Side-chain changes in an antibody Fv modelled against a DUF1127 protein

The surface considered here consists of two helical stretches and the short loop between them, where aliphatic side chains lie among acidic and basic ones. It belongs to a DUF1127 domain-containing protein from Rhodobacterales, and the binder is an antibody Fv. All structures and binding outcomes are computer predictions, not measurements.

Target sequence: MACATNIHSPQARAADRLAAWWDTLQEAINRRLMMRRTVRELNQLSDRELSDLGIARYEIRRIAWHAAYGK

Starting design: VH: QVQLQQSGAELVKPGASVKLSCTPSGFDITKHGIQWVKQRPEQGLEWIGRIVPRYDYTKYDPKFQGKATITADTSSNTAYLQLSSLTSEDTAVYYCASQLRDEETDEIKVYWGQGTTVTVSS VL: DIEMTQSPSSLGVSVGEKVTMSCKSSQNLFDSSLNKNMLAWYQQKPGQSPKLLIYWASTRASGVPDRFTGTGSGTDFTLTISSVKAEDLAVYYCQQSLNGTVTFGAGTKLELK

The predicted pose of the binder on its target:
């Protein structure tokens, strides 16, 4: 606990909401970047490599979405 | 030598859950998909779904959505099938399977586990 | 959803006979990316796991005798055993794997008379 002041003050609550908003935004950006990296990786795989993974080439975007967002 | 070793037989009560395991030897599950297949007594084969452990990606037959959960633990080289809210319709042999494609000959080989019998009895 | 229909459901044969069994899919199984029909045939003997016989409609898996022949394309597929042996008594399943989904046919049971 770095500071004993005004944990319930309007300024402290506003700062907490801004920090939470930034964390949410940063997480969204990171998931989008992860999705894009996964698409790039999968598109570079040969048909043999995709077959070994059990993946059809048309599934690539769906798999990347799932890896990034858990759906 | 490639083998898929499955966990032992399960006798469970209706409404419970069970978690089955499938551990390949001779290959790394991060490079291959693992399939799960159900076969009720004297019945045909039903595909449950597939996991691609490298991407933690699963795809299920719609019939098994909500019934089955497929997971993998890459550090133990093991895939899992969890079945929830068990009923007598879940009494079956459950197989895992994986397709491997030979690097030199380009031949497809499919390896199956020995099967795990789940018996749901009241 | 791709439906797979196998016929007949059972078939009585004598050793040495030629046997033909059918598998029809509700959709064309041709994958233009792989340039292959995504149809496989499996053999399952009592008390055993299934064994791959044929993949890509007509390619024999390693170690499968040449008396087993897969033919067909699109929606209509046939497995032929040119001269049945006693060891061929099993249930035969066709399987589609188009679009990352898998569907098995109901099977054709091969029995000796």
């Amino acid at each position: 606990m770095a500071c004993a002041t005004n944990i319930h003050s309007p300024q402290a609550r506003a700062a907490d909401r801004l920090a939470a908003w930034w964390d949410t935004l940063q997480e969204a950006i990171n998931r989008r970047l992860m999705m894009r990296r996964t698409v790039r990786e999968l598109n570079q795989l040969s048909d043999r490599e995709l077959s070994d993974l059990g993946i059809a080439r048309y599934e690539i975007r769906r798999i990347a979405w799932h890896a990034a967002y858990g759906k | 030598q490639v083998q898929l070793q499955q966990s032992g037989a399960e006798l469970v009560k209706p409404g419970a859950s069970v978690k089955l395991s499938c551990t390949p030897s001779g290959f790394d599950i991060t490079k291959h998909g693992i399939q799960w297949v159900k076969q009720r007594p004297e019945q045909g084969l039903e595909w449950i779904g597939r996991i691609v452990p490298r991407y933690d990606y699963t795809k299920y037959d719609p019939k098994f959505q909500g019934k089955a959960t497929i997971t993998a633990d890459t550090s133990s080289n093991t895939a899992y099938l969890q079945l929830s809210s068990l009923t007598s319709e879940d009494t079956a042999v459950y197989y895992c399977a994986s397709q491997l494609r030979d690097e030199e000959t380009d031949e497809i080989k499919v390896y199956w586990g020995q099967g795990t019998t789940v018996t749901v009895s009241s | 959803d791709i439906e797979m229909t196998q016929s007949p459901s059972s078939l009585g044969v004598s050793v040495g006979e030629k046997v033909t069994m059918s598998c029809k899919s509700s959709q064309n199984l041709f994958d233009s990316s792989l340039n292959k029909n995504m149809l496989a045939w499996y053999q399952q003997k009592p008390g055993q796991s299934p064994k791959l016989l044929i993949y890509w409609a007509s390619t024999r898996a390693s170690g499968v005798p040449d008396r087993f022949t897969g033919t067909g394309s699109g929606t209509d597929f046939t497995l032929t055993i040119s001269s049945v042996k006693a060891e061929d008594l099993a249930v035969y399943y066709c399987q589609q794997s188009l679009n990352g989904t898998v569907t098995f046919g109901a099977g054709t049971k091969l029995e000796l008379k």

Numbering is sequential along each chain. Binder residues are marked VH or VL, and all others belong to the target. Each candidate is made from, and compared with, the best design so far.

The first candidate carries VH H32Y in CDR-H1. The starting design has no reliable placement on the target, so the histidine has no assignable contacts. On this prediction, the change would make binding no different. The larger aromatic ring leaves the placement unresolved and is not kept.

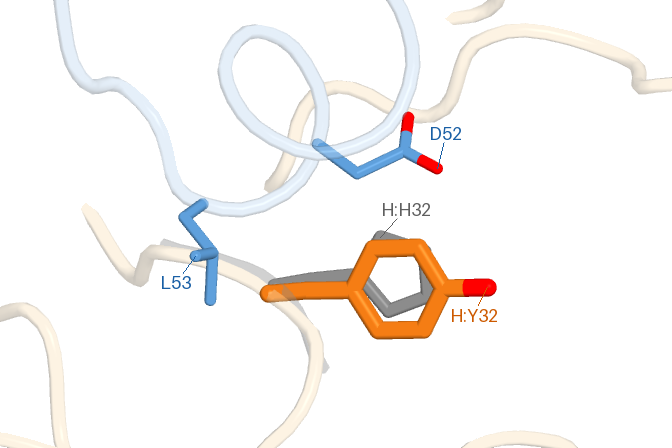
VH H32Y is shown with target Asp52 and Leu53, with the old side chain gray, the new one orange and target residues blue. In every panel, a dashed line is a polar contact in that particular model; the text goes by what most predictions agree on, which may be fewer bonds.

VL S97D puts a negative charge in CDR-L3, replacing a serine whose contacts are likewise unknown. Predicted affinity shows no real departure from that of the starting design. The complex is still too uncertain to interpret, and the serine stays.

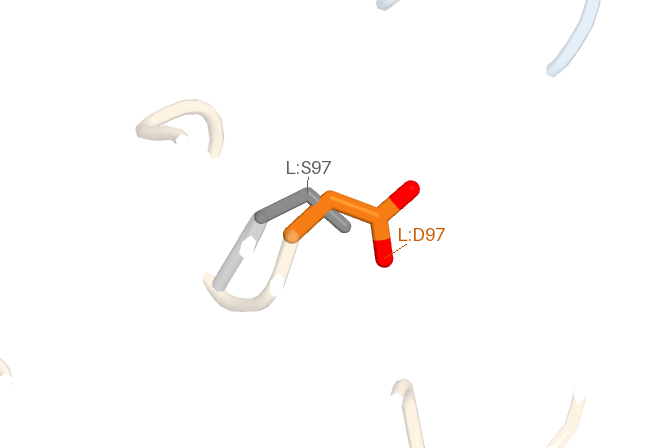
VL S97D is shown, with no target residue near enough to draw.

The next candidate combines VH R54N in CDR-H2 with VH Q99E in CDR-H3, removing a positive charge and adding a negative one at positions with no defined contacts. The model suggests that the pair enhances recognition of the target, and both changes are carried forward. A credible complex now appears, but VH Asn54 has no consistent partner and VH Glu99 lies near the like charge of Asp52. These contacts do not explain the gain.

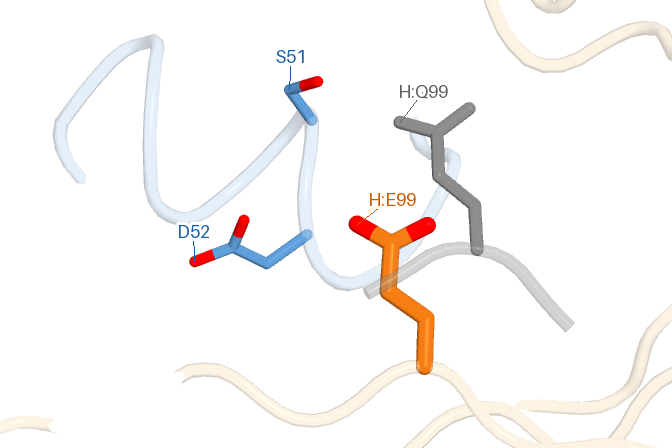
VH Q99E is shown with target Ser51 and Asp52.

VH Y57P replaces a CDR-H2 tyrosine that rests against Ile55, Glu59 and Ile63 and hydrogen-bonds to Glu59. Binding is predicted to be far worse than that of the best design so far, and the change is dropped. The Fv no longer settles in a definite position. Proline removes the aromatic surface and restricts the backbone, and either effect could be responsible.

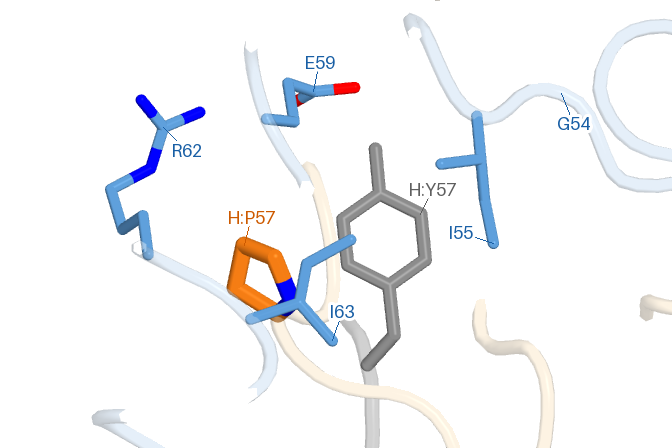
VH Y57P is laid onto the earlier design's pose, with target Gly54, Ile55, Glu59, Arg62 and Ile63.

VH G33A adds a methyl group to a CDR-H1 glycine that only grazes Leu53. The predicted outcome is a gain of affinity, and the change is kept. VH Ala33 now packs against Leu53, probably filling a small hydrophobic gap. Alanine may also steady the loop, since it allows fewer backbone conformations than glycine.

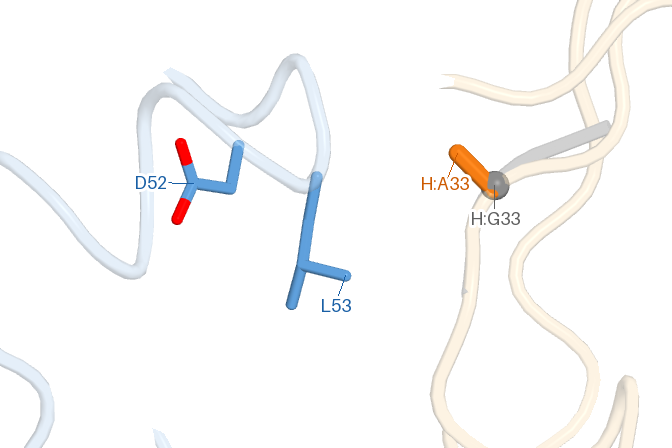
VH G33A is shown with target Asp52 and Leu53.

VH Y55K and VH D56W alter neighbors in CDR-H2, where the tyrosine lies against Leu42 and the aspartate brushes His66, Ala67 and Lys71. As a result of the pair, much of the predicted affinity is lost, and neither change is kept. No dependable complex remains. Lysine would be a poor partner for leucine, although its effect cannot be separated here from that of the bulky tryptophan.

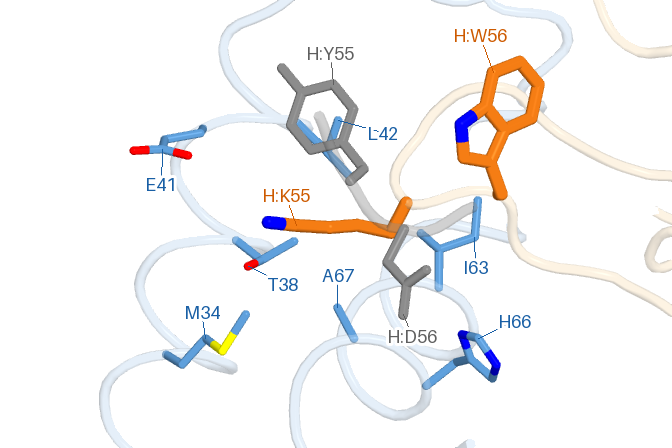
VH Y55K and VH D56W are shown with target residues including Leu42, His66 and Ala67.

VH D56W is next paired with VL N99Y in CDR-L3. The aspartate lies at the fringe of His66, Ala67 and Lys71, and the asparagine contacts Tyr58. On this prediction, binding would be about the same, so neither is adopted. VH Trp56 packs against Met34, Ala67 and Lys71, and VL Tyr99 stays on Tyr58, without net benefit. Tolerance of the tryptophan here points to VH Y55K as the likelier cause of the preceding loss.

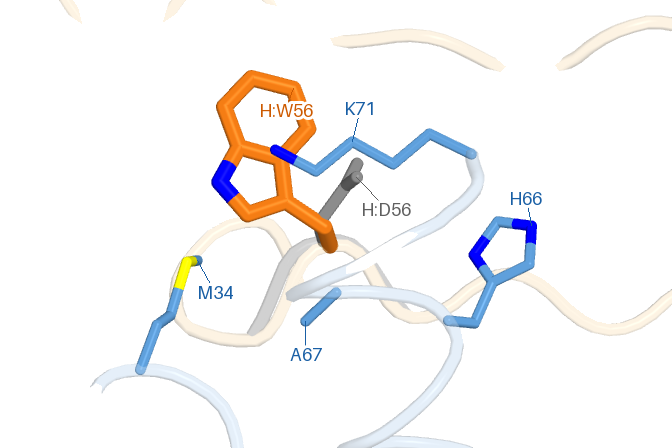
VH D56W is shown with target Met34, His66, Ala67 and Lys71.

VH R50T and VH Y57E replace two CDR-H2 residues that hydrogen-bond to the backbone of Gly54 in the target's loop. The arginine also leans on Gly54, while the tyrosine covers Ile55 and Ile63 and bonds to Glu59. Predicted affinity declines steeply, and the pair is discarded. The placement becomes uncertain, plausibly because the hold on the loop is weakened and a new carboxylate would face Glu59.

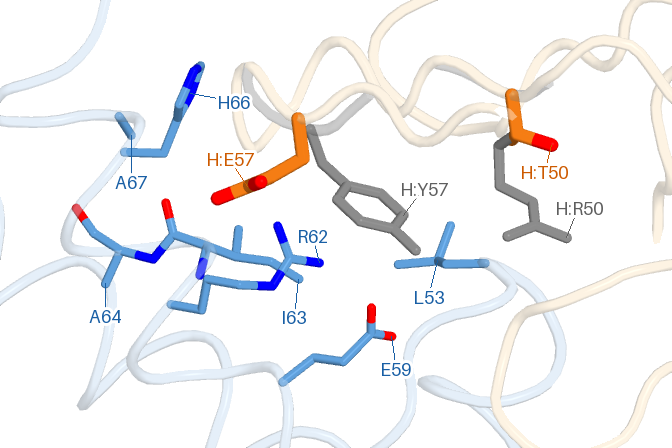
VH R50T and VH Y57E are laid onto the earlier design's pose, with target residues including Leu53, Glu59 and Ile63.

VH Y55V comes with VH R101W in CDR-H3. The tyrosine contacts Leu42, and the arginine lies against Arg48, a like charge, and Asp52, with which it forms a salt bridge. The model suggests that the pair severely hinders recognition, and it is not retained. No new contacts can be assigned. The shorter reach of valine, the missing salt bridge or the bulk of tryptophan could each contribute.

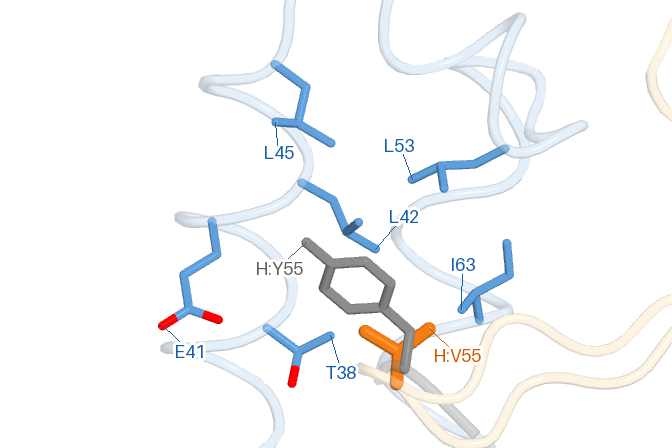
VH Y55V is shown with target residues including Thr38, Glu41, Leu42 and Ile63.

VH N54R and VH E99Q restore two starting residues, now alongside VH Ala33. The asparagine has no stable contact, and the glutamate sits near Asp52. Predicted binding is better than that of the best design so far, and both changes are carried forward. VH Arg54 forms a salt bridge with Glu41, and VH Gln99 hydrogen-bonds to Asp52. VH Tyr55 gains packing on Thr38 and Glu41 and a hydrogen bond to Glu41, while VH Arg101 loses its bridge to Asp52. Better charge matching is a plausible reason, but the opposite changes were favored earlier, so the benefit seems to depend on context, perhaps on a placement that VH Ala33 supports.

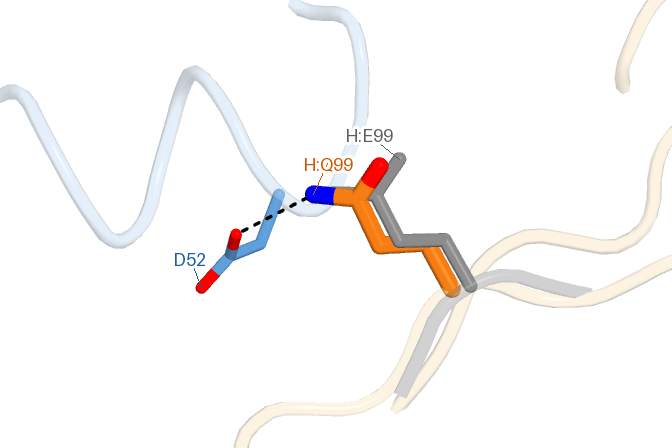
VH E99Q is shown with target Asp52.

VH I108W enlarges a CDR-H3 residue that makes only glancing contact with Arg48. As a result, some predicted affinity is lost, and the isoleucine stays. The tryptophan packs against Arg48 and Asp52, and VH Arg101 regains its salt bridge to Asp52, so the contacts do not account for the decline. One possibility is that the large ring shields charged groups from water.

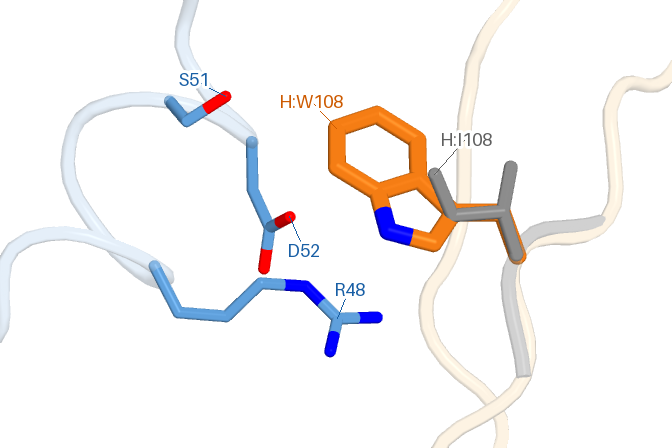
VH I108W is shown with target Arg48, Ser51 and Asp52.

VH Y57F is combined with VL S33N in CDR-L1. The tyrosine covers Ile55 and Ile63 and hydrogen-bonds to Glu59, and the serine touches Asp47. On this prediction, the pair would leave binding essentially unchanged, and it is not kept. VH Phe57 still covers both isoleucines, and VL Asn33 still meets Asp47. The bond to Glu59 is gone, which suggests that the ring matters more than its hydroxyl.

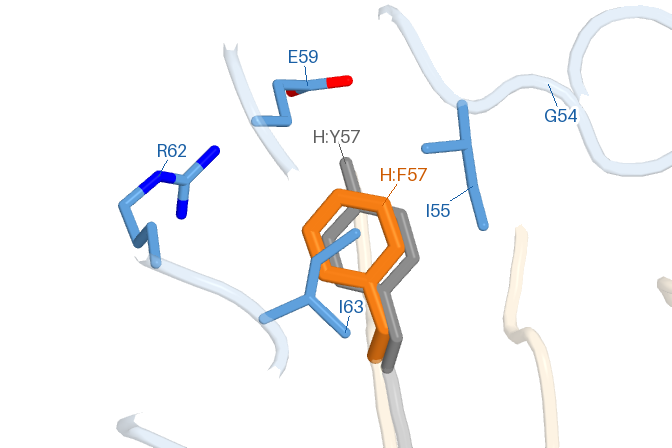
VH Y57F is shown with target Gly54, Ile55, Glu59, Arg62 and Ile63.

VH V52I and VH Y57V both lie in CDR-H2, where the valine rests on Leu53 and Ile55 and the tyrosine engages Ile55, Ile63 and Glu59. Expected affinity declines, and both changes are set aside. VH Ile52 keeps the same partners, but VH Val57 leaves Ile55 and Glu59 and lies against Ile63, His66 and Ala67. Packing of VH Arg50 on Gly54 and of VH Tyr55 on Ile63 is lost, and VH Lys59 approaches the like charge of Arg62. The interface appears to shift, through loss of the ring, the added bulk of isoleucine or both.

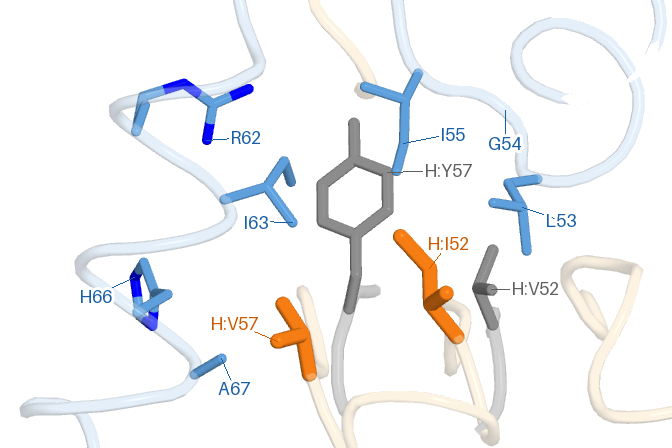
VH V52I and VH Y57V are shown with target residues including Leu53, Ile55, Ile63 and His66.

VH Y55W and VH Y57F exchange both tyrosines for other aromatics. The first contacts Thr38, Glu41, Leu42 and Ile63 and hydrogen-bonds to Glu41, while the second covers Ile55 and Ile63 and bonds to Glu59. The predicted outcome is no appreciable change in affinity, so the tyrosines remain. VH Trp55 bonds to Glu41 and spans Thr38, Leu42, Leu45, Ile55 and Ile63. VH Phe57 holds both isoleucines, and VH Asp56 gains a backbone hydrogen bond with His66. Other aromatic rings seem to serve this hydrophobic patch about equally well.

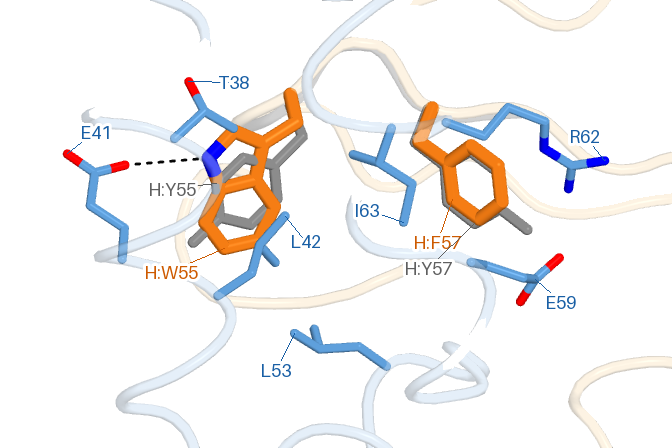
VH Y55W and VH Y57F are shown with target residues including Glu41, Leu42, Glu59 and Ile63.

VH D106Y in CDR-H3 accompanies VL S33W. The aspartate holds Arg48 through a salt bridge and a backbone hydrogen bond, and the serine sits against Asp47. With these changes, predicted affinity falls sharply, and neither is kept. VH Tyr106 finds no lasting contact, while VL Trp33 touches Asp47 and Arg57. VH Arg101 leaves Arg48 and bridges to Asp52, and VL Lys36 comes near the positive charge of Arg48. Depriving Arg48 of its acidic partner is a likely cost, though the tryptophan may share the blame.

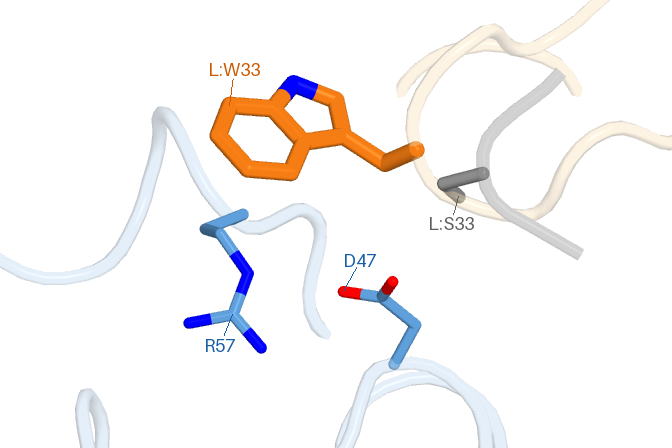
VL S33W is shown with target Asp47 and Arg57.

VH Y55M is paired with VL N99I. The tyrosine spans Thr38, Glu41, Leu42 and Ile63 and bonds to Glu41, whereas the asparagine only skims Ala56 and Tyr58. Modelled binding is far worse than that of the best design so far, and the pair is dropped. VH Met55 retains only Leu42, and VL Ile99 scarcely reaches Tyr58. VL Ser33 loses Asp47, while VH Arg101 regains its bridge to Asp52. The result fits a need for an aromatic ring at VH position 55, although no candidate changes that position alone.

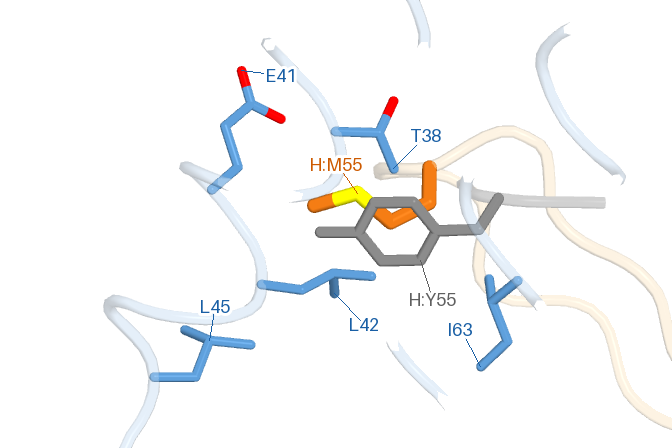
VH Y55M is shown with target Thr38, Glu41, Leu42, Leu45 and Ile63.

The best design overall is the candidate that restores VH Arg54 and VH Gln99: VH: QVQLQQSGAELVKPGASVKLSCTPSGFDITKHAIQWVKQRPEQGLEWIGRIVPRYDYTKYDPKFQGKATITADTSSNTAYLQLSSLTSEDTAVYYCASQLRDEETDEIKVYWGQGTTVTVSS VL: DIEMTQSPSSLGVSVGEKVTMSCKSSQNLFDSSLNKNMLAWYQQKPGQSPKLLIYWASTRASGVPDRFTGTGSGTDFTLTISSVKAEDLAVYYCQQSLNGTVTFGAGTKLELK

It differs from the starting design only by VH G33A, yet is predicted to bind far better. Confidence in its modelled interface is moderate.

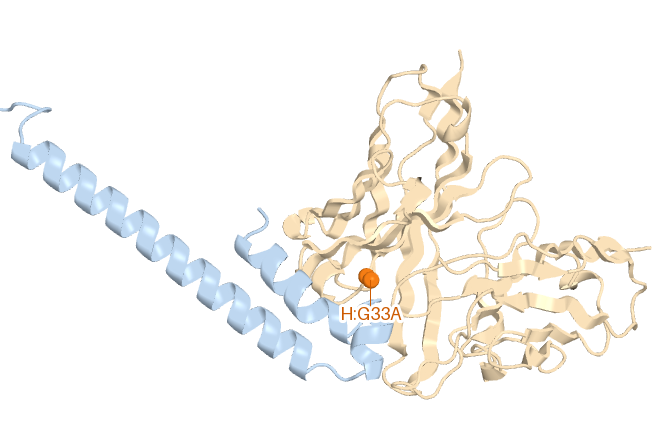
The whole final complex is shown with the target pale blue, the binder pale orange and the VH G33A side chain as orange spheres.

The predictions favor a binder that covers the target's hydrophobic residues with closely fitted side chains. Alanine at VH position 33 meets Leu53, VH Val52 meets Leu53 and Ile55, and aromatic rings at VH positions 55 and 57 cover Leu42, Ile55 and Ile63. Tyrosine suits both of these positions, with tryptophan at 55 and phenylalanine at 57 tolerated.

Around this center, the favored design supplies polar partners, although their separate contributions are untested. VH Arg50 bonds to the Gly54 backbone, VH Arg54 pairs with Glu41, VH Lys59 with Glu59 and VH Asp106 with Arg48, and neutral VH Gln99 bonds to Asp52. VH Arg101, VL Ser33, VL Leu34 and VL Trp56 together cover the patch formed by Asp47, Arg48 and Ser51. The predictions argue against non-aromatic residues at VH positions 55 and 57, and disfavor the paired changes that remove VH Arg50, VH Arg101 or VH Asp106. They give no support to extra bulk at the edge of the interface, where tryptophans add contacts without improving predicted binding.